The target was an ABM domain-containing protein: MIYEIALLPIHPTHVDTFTHAFAEVAPLLSRAKGHVSHVLAQGIESPHQFNLIVQWQTLEDHAPGFEASEDHQVFMAHLTPYFSEEPTVYHVQGGAFETHAPTSPGGARLDDNRPTP

The starting nanobody, numbered sequentially along its chain, was: QVQLVESGGGLVQAGGTLKLSCAASGSISSINQMAWYRQAPGKQRELVASISSDGLTLYADSVKGRFTISKDNAENTLYLRMNSLKPEDTAVYYCKAMTFSFSRFGTYWGQGTQVTVSS

Predicted complex (target, then binder):
């Protein structure tokens, strides 16, 4: 499993408009071949620094796959005005997050029921 | 490499108009954002306006409605039309280009052009 980590420095006065702009183009990312999931996470220590974390089936699905697409051109054109400095992008390999379901009195949880292709 | 050369700065009376130009040359095909920044004496450099390769624009609140950023793709030239100039607009104005290719960004700056607005 491949994770793309994109560190996005955003102009401090445009943080709210950036999150709106991301929401407008997020479907272009979500529909990319090999996209599994993503999150746009705002920094706590530096609220104008965002982390875009994207889970890809393969490294090649992100680069060159998504990066060569017309969707990526639109995605980047929409977002780059907000960047105060150069983003840093790198990839790591790892498993899914370990989760611990909250306990509740007599509670049970349902299994995830995902369709397969 | 991208080279950026600003022009059009000068001295102008408050309420006046100036048009700045920034000519881009070199490896310009990968530019996907250009911007104007300014730095007044004793202050940090700040964004004035930016424009994406698709023409999407972003303005600082302090200049919105008074300044217009535009780009001539045939001439590879960025413009800033500044109307209703105020003494607080006095600064060195810098052109910036950002390039992007295969998860790699590059950033290039011009040398700057002085704008002085007298009261």
């Amino acid at each position: 499993m491949i994770y793309e980590i994109a560190l996005l420095p955003i102009h401090p006065t445009h943080v709210d408009t950036f999150t709106h702009a991301f929401a407008e183009v997020a479907p272009l990312l979500s529909r990319a071949k090999g996209h599994v999931s993503h999150v746009l996470a705002q920094g706590i220590e530096s609220p104008h620094q965002f982390n875009l974390i994207v889970q890809w089936q393969t490294l090649e699905d992100h680069a060159p796959g998504f990066e060569a697409s017309e969707d990526h051109q639109v995605f980047m054109a929409h977002l780059t005005p907000y960047f105060s400095e150069e983003p840093t992008v790198y990839h790591v390999q790892g498993g899914a997050f370990e989760t611990h379901a909250p306990t509740s009195p007599g509670g049970a949880r349902l299994d995830d029921n995902r369709p397969t292709p | 490499q991208v080279q950026l050369v600003e022009s059009g700065g000068g001295l102008v009376q408050a309420g006046g108009t100036l048009k700045l130009s920034c000519a881009a040359s070199g490896s310009i095909s990968s530019i996907n954002q250009m911007a104007w920044y300014r730095q007044a004496p004793g202050k940090q450099r700040e964004l004035v306006a930016s424009i994406s390769s698709d023409g999407l624009t972003l303005y600082a609140d302090s200049v919105k409605g008074r300044f217009t950023i535009s780009k001539d793709n045939a001439e590879n030239t960025l413009y800033l039309r500044m109307n209703s100039l105020k003494p607080e607009d006095t600064a060195v104005y810098y052109c910036k280009a950002m390039t992007f290719s295969f998860s790699r960004f590059g950033t290039y700056w011009g040398q700057g052009t002085q704008v002085t607005v007298s009261s």

All structures and binding effects described here came from computation rather than measurement.

## Candidate 1: F105W

The swap F105W in CDR3 improved predicted binding. The phenylalanine had rested against target residues M76, F83, E86 and P87, and tryptophan kept all of these while also reaching T80. Its larger ring system probably covered this mostly nonpolar patch more fully. Binder Q33 and K96 also gained hydrogen bonds to the target backbone, at F83 and S84 respectively. This candidate became the template.

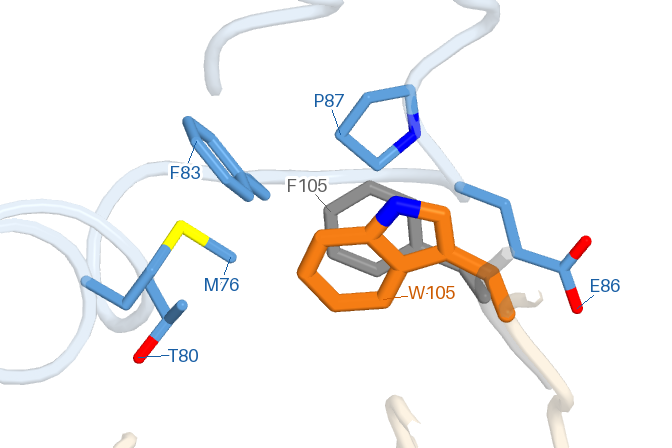
F105W beside target M76, T80, F83, E86 and P87, with the old side chain in gray, the new one in orange and target residues in blue. Each close-up shows one of several predicted models, with close polar atoms joined by dashes; a bond that most other predictions lack is treated as absent in the text.

## Candidate 2: L56V/L58Q

With L56V/L58Q in CDR2, computed binding went down sharply. In the template, L56 lay against target H78, and L58 against target H14, P81 and Y82. The candidate could not be placed reliably on the target, so its new contacts were unknown. Shortening one leucine and replacing the other with a polar amide may have removed useful hydrophobic contact.

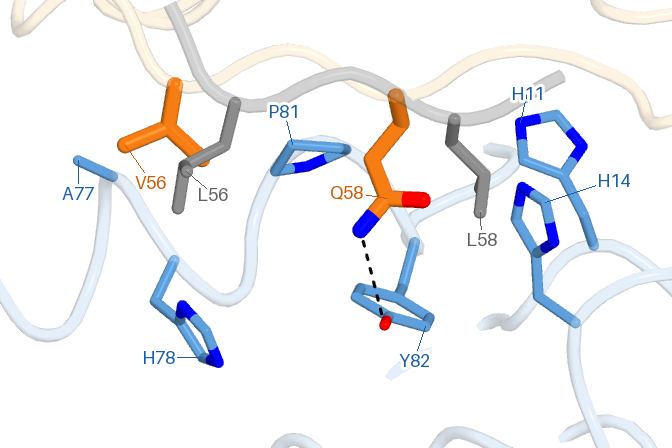
L56V/L58Q near target H14, H78, P81 and Y82.

## Candidate 3: L58P

L58P alone scored far below the template. Proline stayed by target H14 and picked up H11, but lost P81 and Y82. The wider interface shifted too: binder N32 and Q33 gave up contacts with target T80, and Q33 formed a hydrogen bond to target H11. Proline has a short reach and no backbone NH, so it may have both vacated the leucine's site and distorted CDR2.

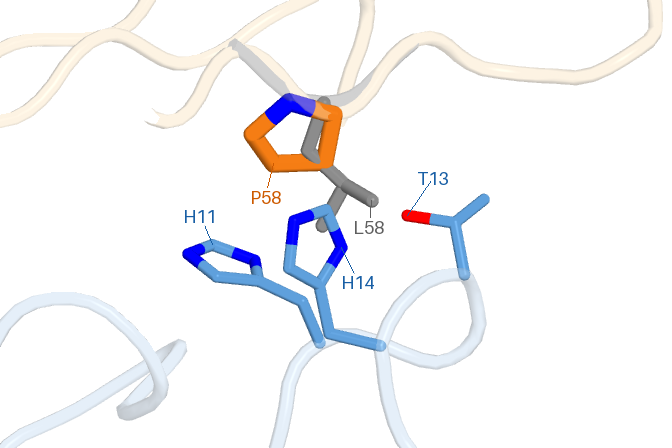
L58P near target H11, T13 and H14, with the old binder laid onto the new pose.

## Candidate 4: N32D/S50I/L56M/L58Y

Combining N32D in CDR1 with S50I/L56M/L58Y in CDR2 was predicted to weaken binding greatly. No dependable model of the complex emerged. In the template, the small S50 sat against target P81 and hydrogen-bonded to its backbone, a bond that an isoleucine side chain cannot make. Tyrosine at 58 may also have crowded the same area, although no single swap could be blamed.

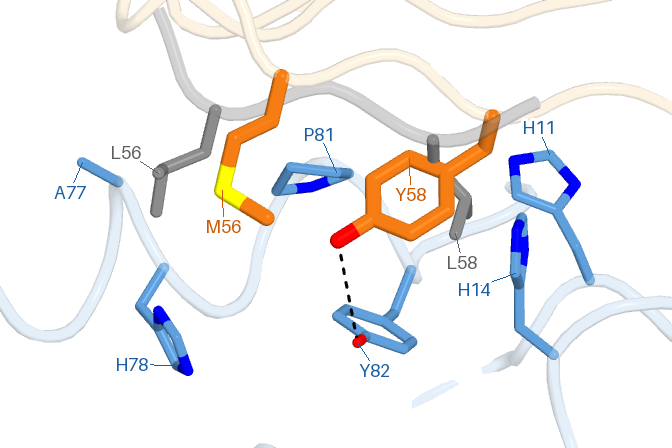
The L56M and L58Y swaps near target H14, H78, P81 and Y82.

## Candidate 5: W105L

Predicted binding was greatly reduced by W105L. The tryptophan had spanned the target patch from M76 and T80 to P87, whereas the leucine version found no convincing placement. Since leucine is also hydrophobic, the result suggested that this site needed a broad, flat ring as well as nonpolar character.

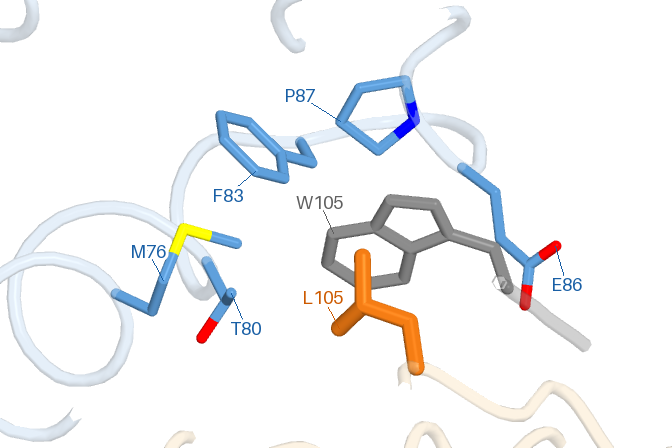
W105L beside target M76, T80, F83, E86 and P87.

## Candidate 6: M34L/L56I/F100Y/W105F

M34L/L56I/F100Y/W105F, spread over all three CDRs, scored below the template. Position 34 had no consistent target contact with either residue. I56 added target P81 to its contact with H78, while Y100 hydrogen-bonded to target E67, kept H72 and reached M76. However, returning to phenylalanine at 105 gave up target T80. That reversal of the first swap was a plausible cause, and it could have masked a benefit from the others.

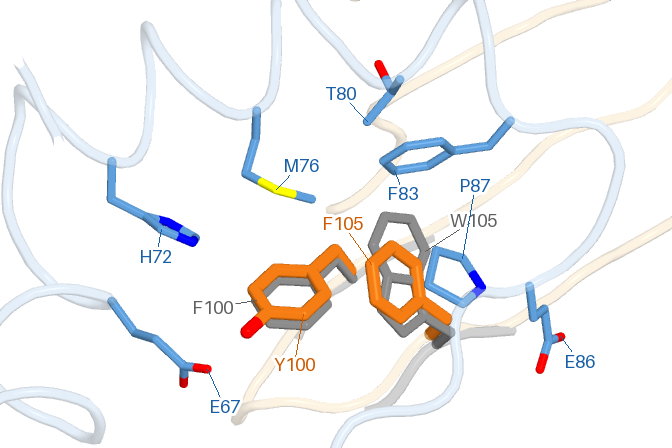
The F100Y and W105F swaps near target E67, H72, M76, T80 and F83.

## Candidate 7: N32I/T107R

The pair N32I/T107R was predicted to impair binding. I32 kept the backbone hydrogen bond to target T80 and added side-chain contact with M76 and T80. In CDR3, T107 had held target E86 through both backbone and side-chain hydrogen bonds, which arginine traded for salt bridges to E85 and E86. Exposed salt bridges often yield little because water competes for the charges, so the trade may have been a poor one. The effect of I32 could not be separated from it.

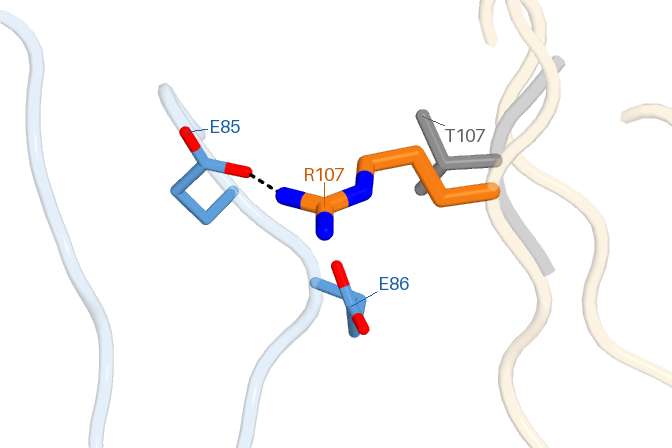
The T107R swap beside target E85 and E86.

## Candidate 8: W105F/G106S

Computed binding went down with W105F/G106S in CDR3. Position 106 only grazed target E86, whether as glycine or serine. Phenylalanine at 105 again fell short of target T80, and binder K96 lost its hydrogen bond to the backbone of target S84. Both contacts had arrived with tryptophan, which pointed toward the smaller ring as the cause, though a cost from replacing the flexible glycine remained possible.

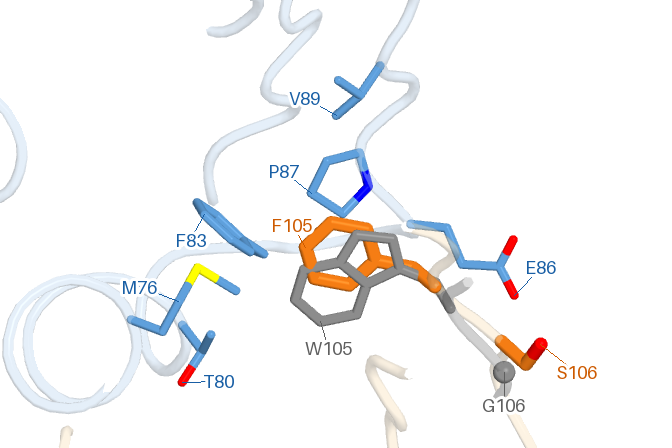
W105F/G106S near target M76, T80, F83, E86 and P87.

## Candidate 9: T107S

T107S left predicted binding essentially unchanged, and the template was kept. Threonine had hydrogen-bonded to target E86, whereas serine made only marginal contact with it in this model, despite retaining a hydroxyl. The contacts did not explain why that loss cost so little.

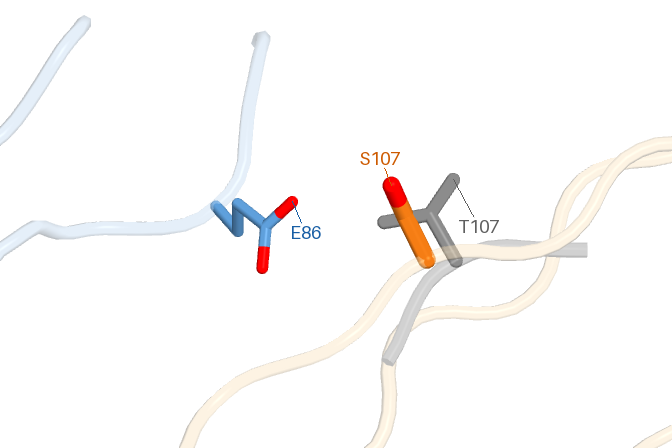
T107S beside target E86.

## Candidate 10: Q33V/S52V/L58H/F100K

Q33V/S52V/L58H/F100K scored far below the template. Its position on the target was too uncertain to assign contacts. Valine side chains could not replace the hydrogen bonds from Q33 to the backbone of target T80 and F83, or from S52 to that of target A77. Meanwhile, position 58 became more polar, and position 100 lost the ring that had leaned on target E67 and H72. Any of these changes could have contributed.

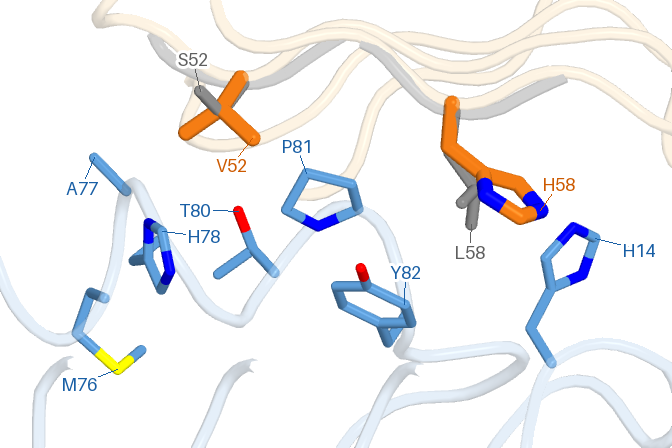
The S52V and L58H swaps near target H14, A77, P81 and Y82, with the variant laid onto the earlier design's pose.

## Candidate 11: N32D/L56I/L58I/T107S

Together, N32D/L56I/L58I/T107S were predicted to strengthen binding. D32 preserved the backbone hydrogen bond to target T80. I56 touched target A77 as well as H78, and I58 retained target H14, P81 and Y82. This time S107 kept the hydrogen bonds to target E86, and binder framework residue Y37 came into contact with target H11.

These conservative swaps may have refined the fit while keeping CDR2 hydrophobic where it met the target's rings. None could be credited individually, and all four were carried into the new template.

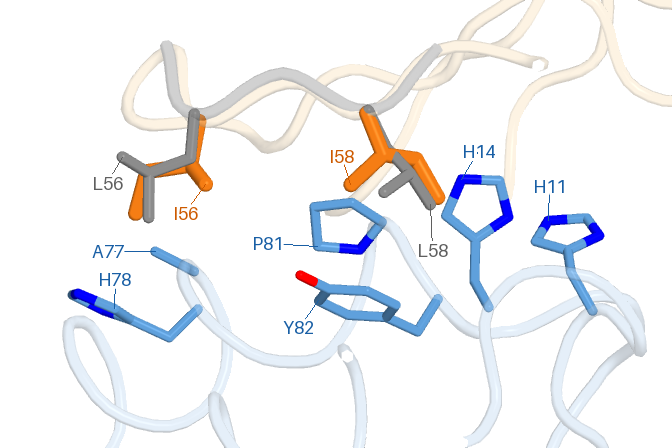
The L56I and L58I swaps near target H14, A77, H78, P81 and Y82.

## Candidate 12: S50Y/I56V/Y59K/F100G

Predicted binding was strongly reduced for S50Y/I56V/Y59K/F100G. The modelling did not settle on a credible complex. Tyrosine was probably too bulky for the place of S50 against target P81, while valine shortened the side chain facing target A77 and H78. Glycine removed the ring next to target E67 and H72 altogether. Y59 had bonded to target H14 through its backbone, which made the role of that swap harder to judge.

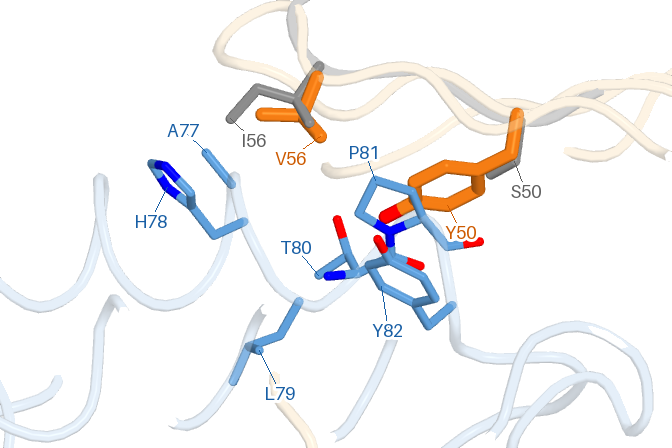
The S50Y and I56V swaps near target A77, H78, P81 and Y82, with the variant laid onto the earlier design's pose.

## Candidate 13: W105Y

The single swap W105Y was predicted to weaken binding. Unlike tryptophan, tyrosine made no consistent contact with the target. Binder F100 instead met target M76, T80 and F83 and left E67, which also lost a hydrogen bond from binder S103. The tyrosine hydroxyl may have been poorly suited to the nonpolar patch, prompting CDR3 to rearrange. Being aromatic was apparently not enough at this position.

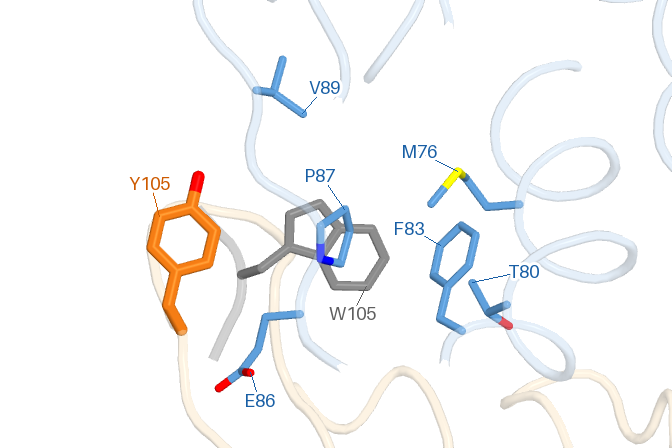
W105Y near target M76, T80, F83, E86 and P87.

## Candidate 14: S52R/D54E

With S52R/D54E in CDR2, computed binding went down steeply. S52 had nestled against target A77 and P81 while hydrogen-bonding to the A77 backbone, and D54 had also touched A77. No trustworthy structure was obtained for the new complex. Both swaps lengthened side chains close to a target helix, so crowding, particularly by arginine, was a reasonable explanation.

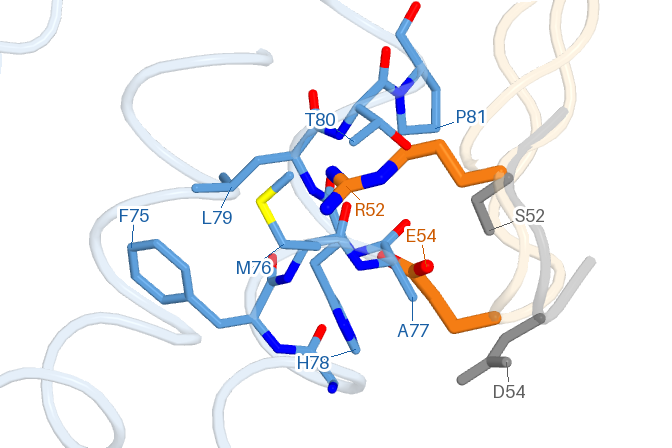
S52R/D54E near target A77, H78 and P81, with the variant laid onto the earlier design's pose.

## Candidate 15: Q33M/M98L

Q33M in CDR1 with M98L in CDR3 scored above the template. M33 stayed against target T80 but gave up glutamine's hydrogen bonds to the target backbone, and binder D32 lost its own bond to T80. L98 kept target F83 and touched E86 where methionine had touched E85.

The contacts alone did not account for the gain. Burying a nonpolar side chain at 33 may have cost less than stripping water from an amide, or leucine may have fitted better beside target F83. Both swaps entered the template.

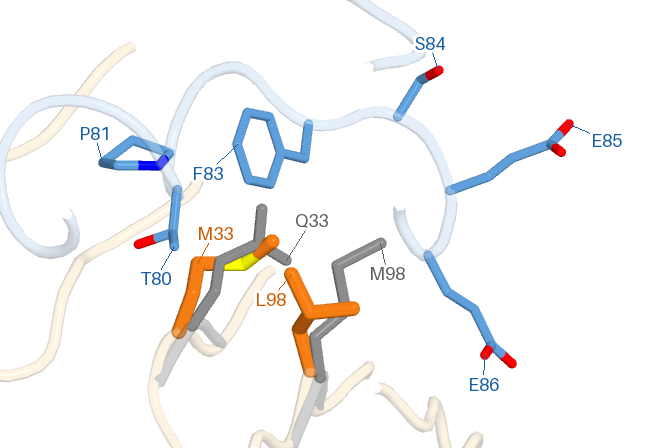
Q33M/M98L near target T80, F83, E85 and E86.

## Candidate 16: I58L

Predicted binding was about the same after I58L, so the template retained isoleucine. Both side chains lay against target H14, P81 and Y82. The site seemed to accept either branching pattern, which hinted that L58I had not been the main source of the gain in candidate 11.

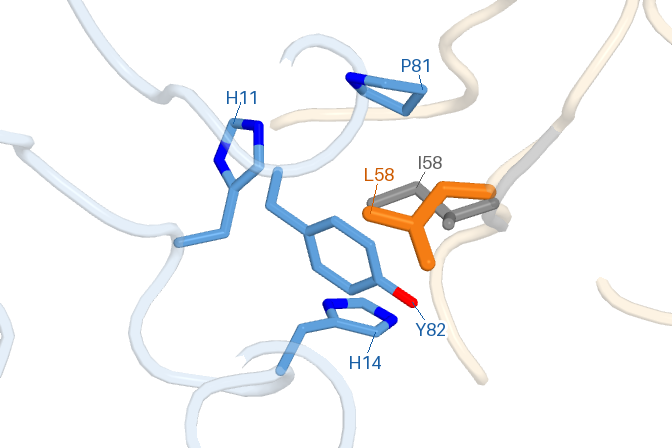
I58L beside target H14, P81 and Y82.

## What the target favored

The best design overall was candidate 15, which carried N32D/Q33M/L56I/L58I/M98L/F105W/T107S. It scored far above the starting nanobody and had a confidently modelled interface.

Its sequence was: QVQLVESGGGLVQAGGTLKLSCAASGSISSIDMMAWYRQAPGKQRELVASISSDGITIYADSVKGRFTISKDNAENTLYLRMNSLKPEDTAVYYCKALTFSFSRWGSYWGQGTQVTVSS

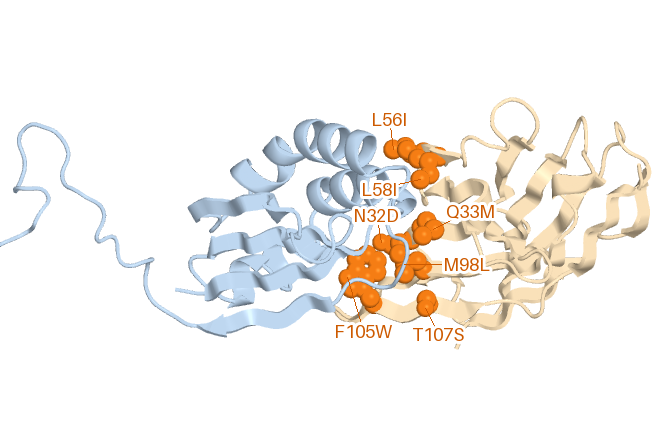
The whole final complex, with the target in pale blue, the binder in pale orange and side chains that differ from the start as orange spheres.

The predictions favored tryptophan at binder position 105, covering target M76, T80, F83 and P87, over phenylalanine, tyrosine or leucine. They also favored isoleucine or leucine at 58, against target H14, P81 and Y82. Nonpolar side chains at 33, 56 and 98 faced target T80, A77/H78 and F83 respectively, although their support came only from combined swaps. F100 remained beside target E67 and H72.

Polar contacts completed the preferred interface. Small serines at binder positions 50 and 52 bonded to the backbone of target P81 and A77, S103 bonded to target E67, and K96 to the backbone of target S84. Either serine or threonine suited position 107, next to target E86.

The clearest swaps to avoid were leucine or tyrosine at 105 and proline at 58. With less certainty, because other swaps accompanied them, the predictions also disfavored larger residues at 50 or 52, polar residues at 58, loss of the ring at 100 and arginine at 107.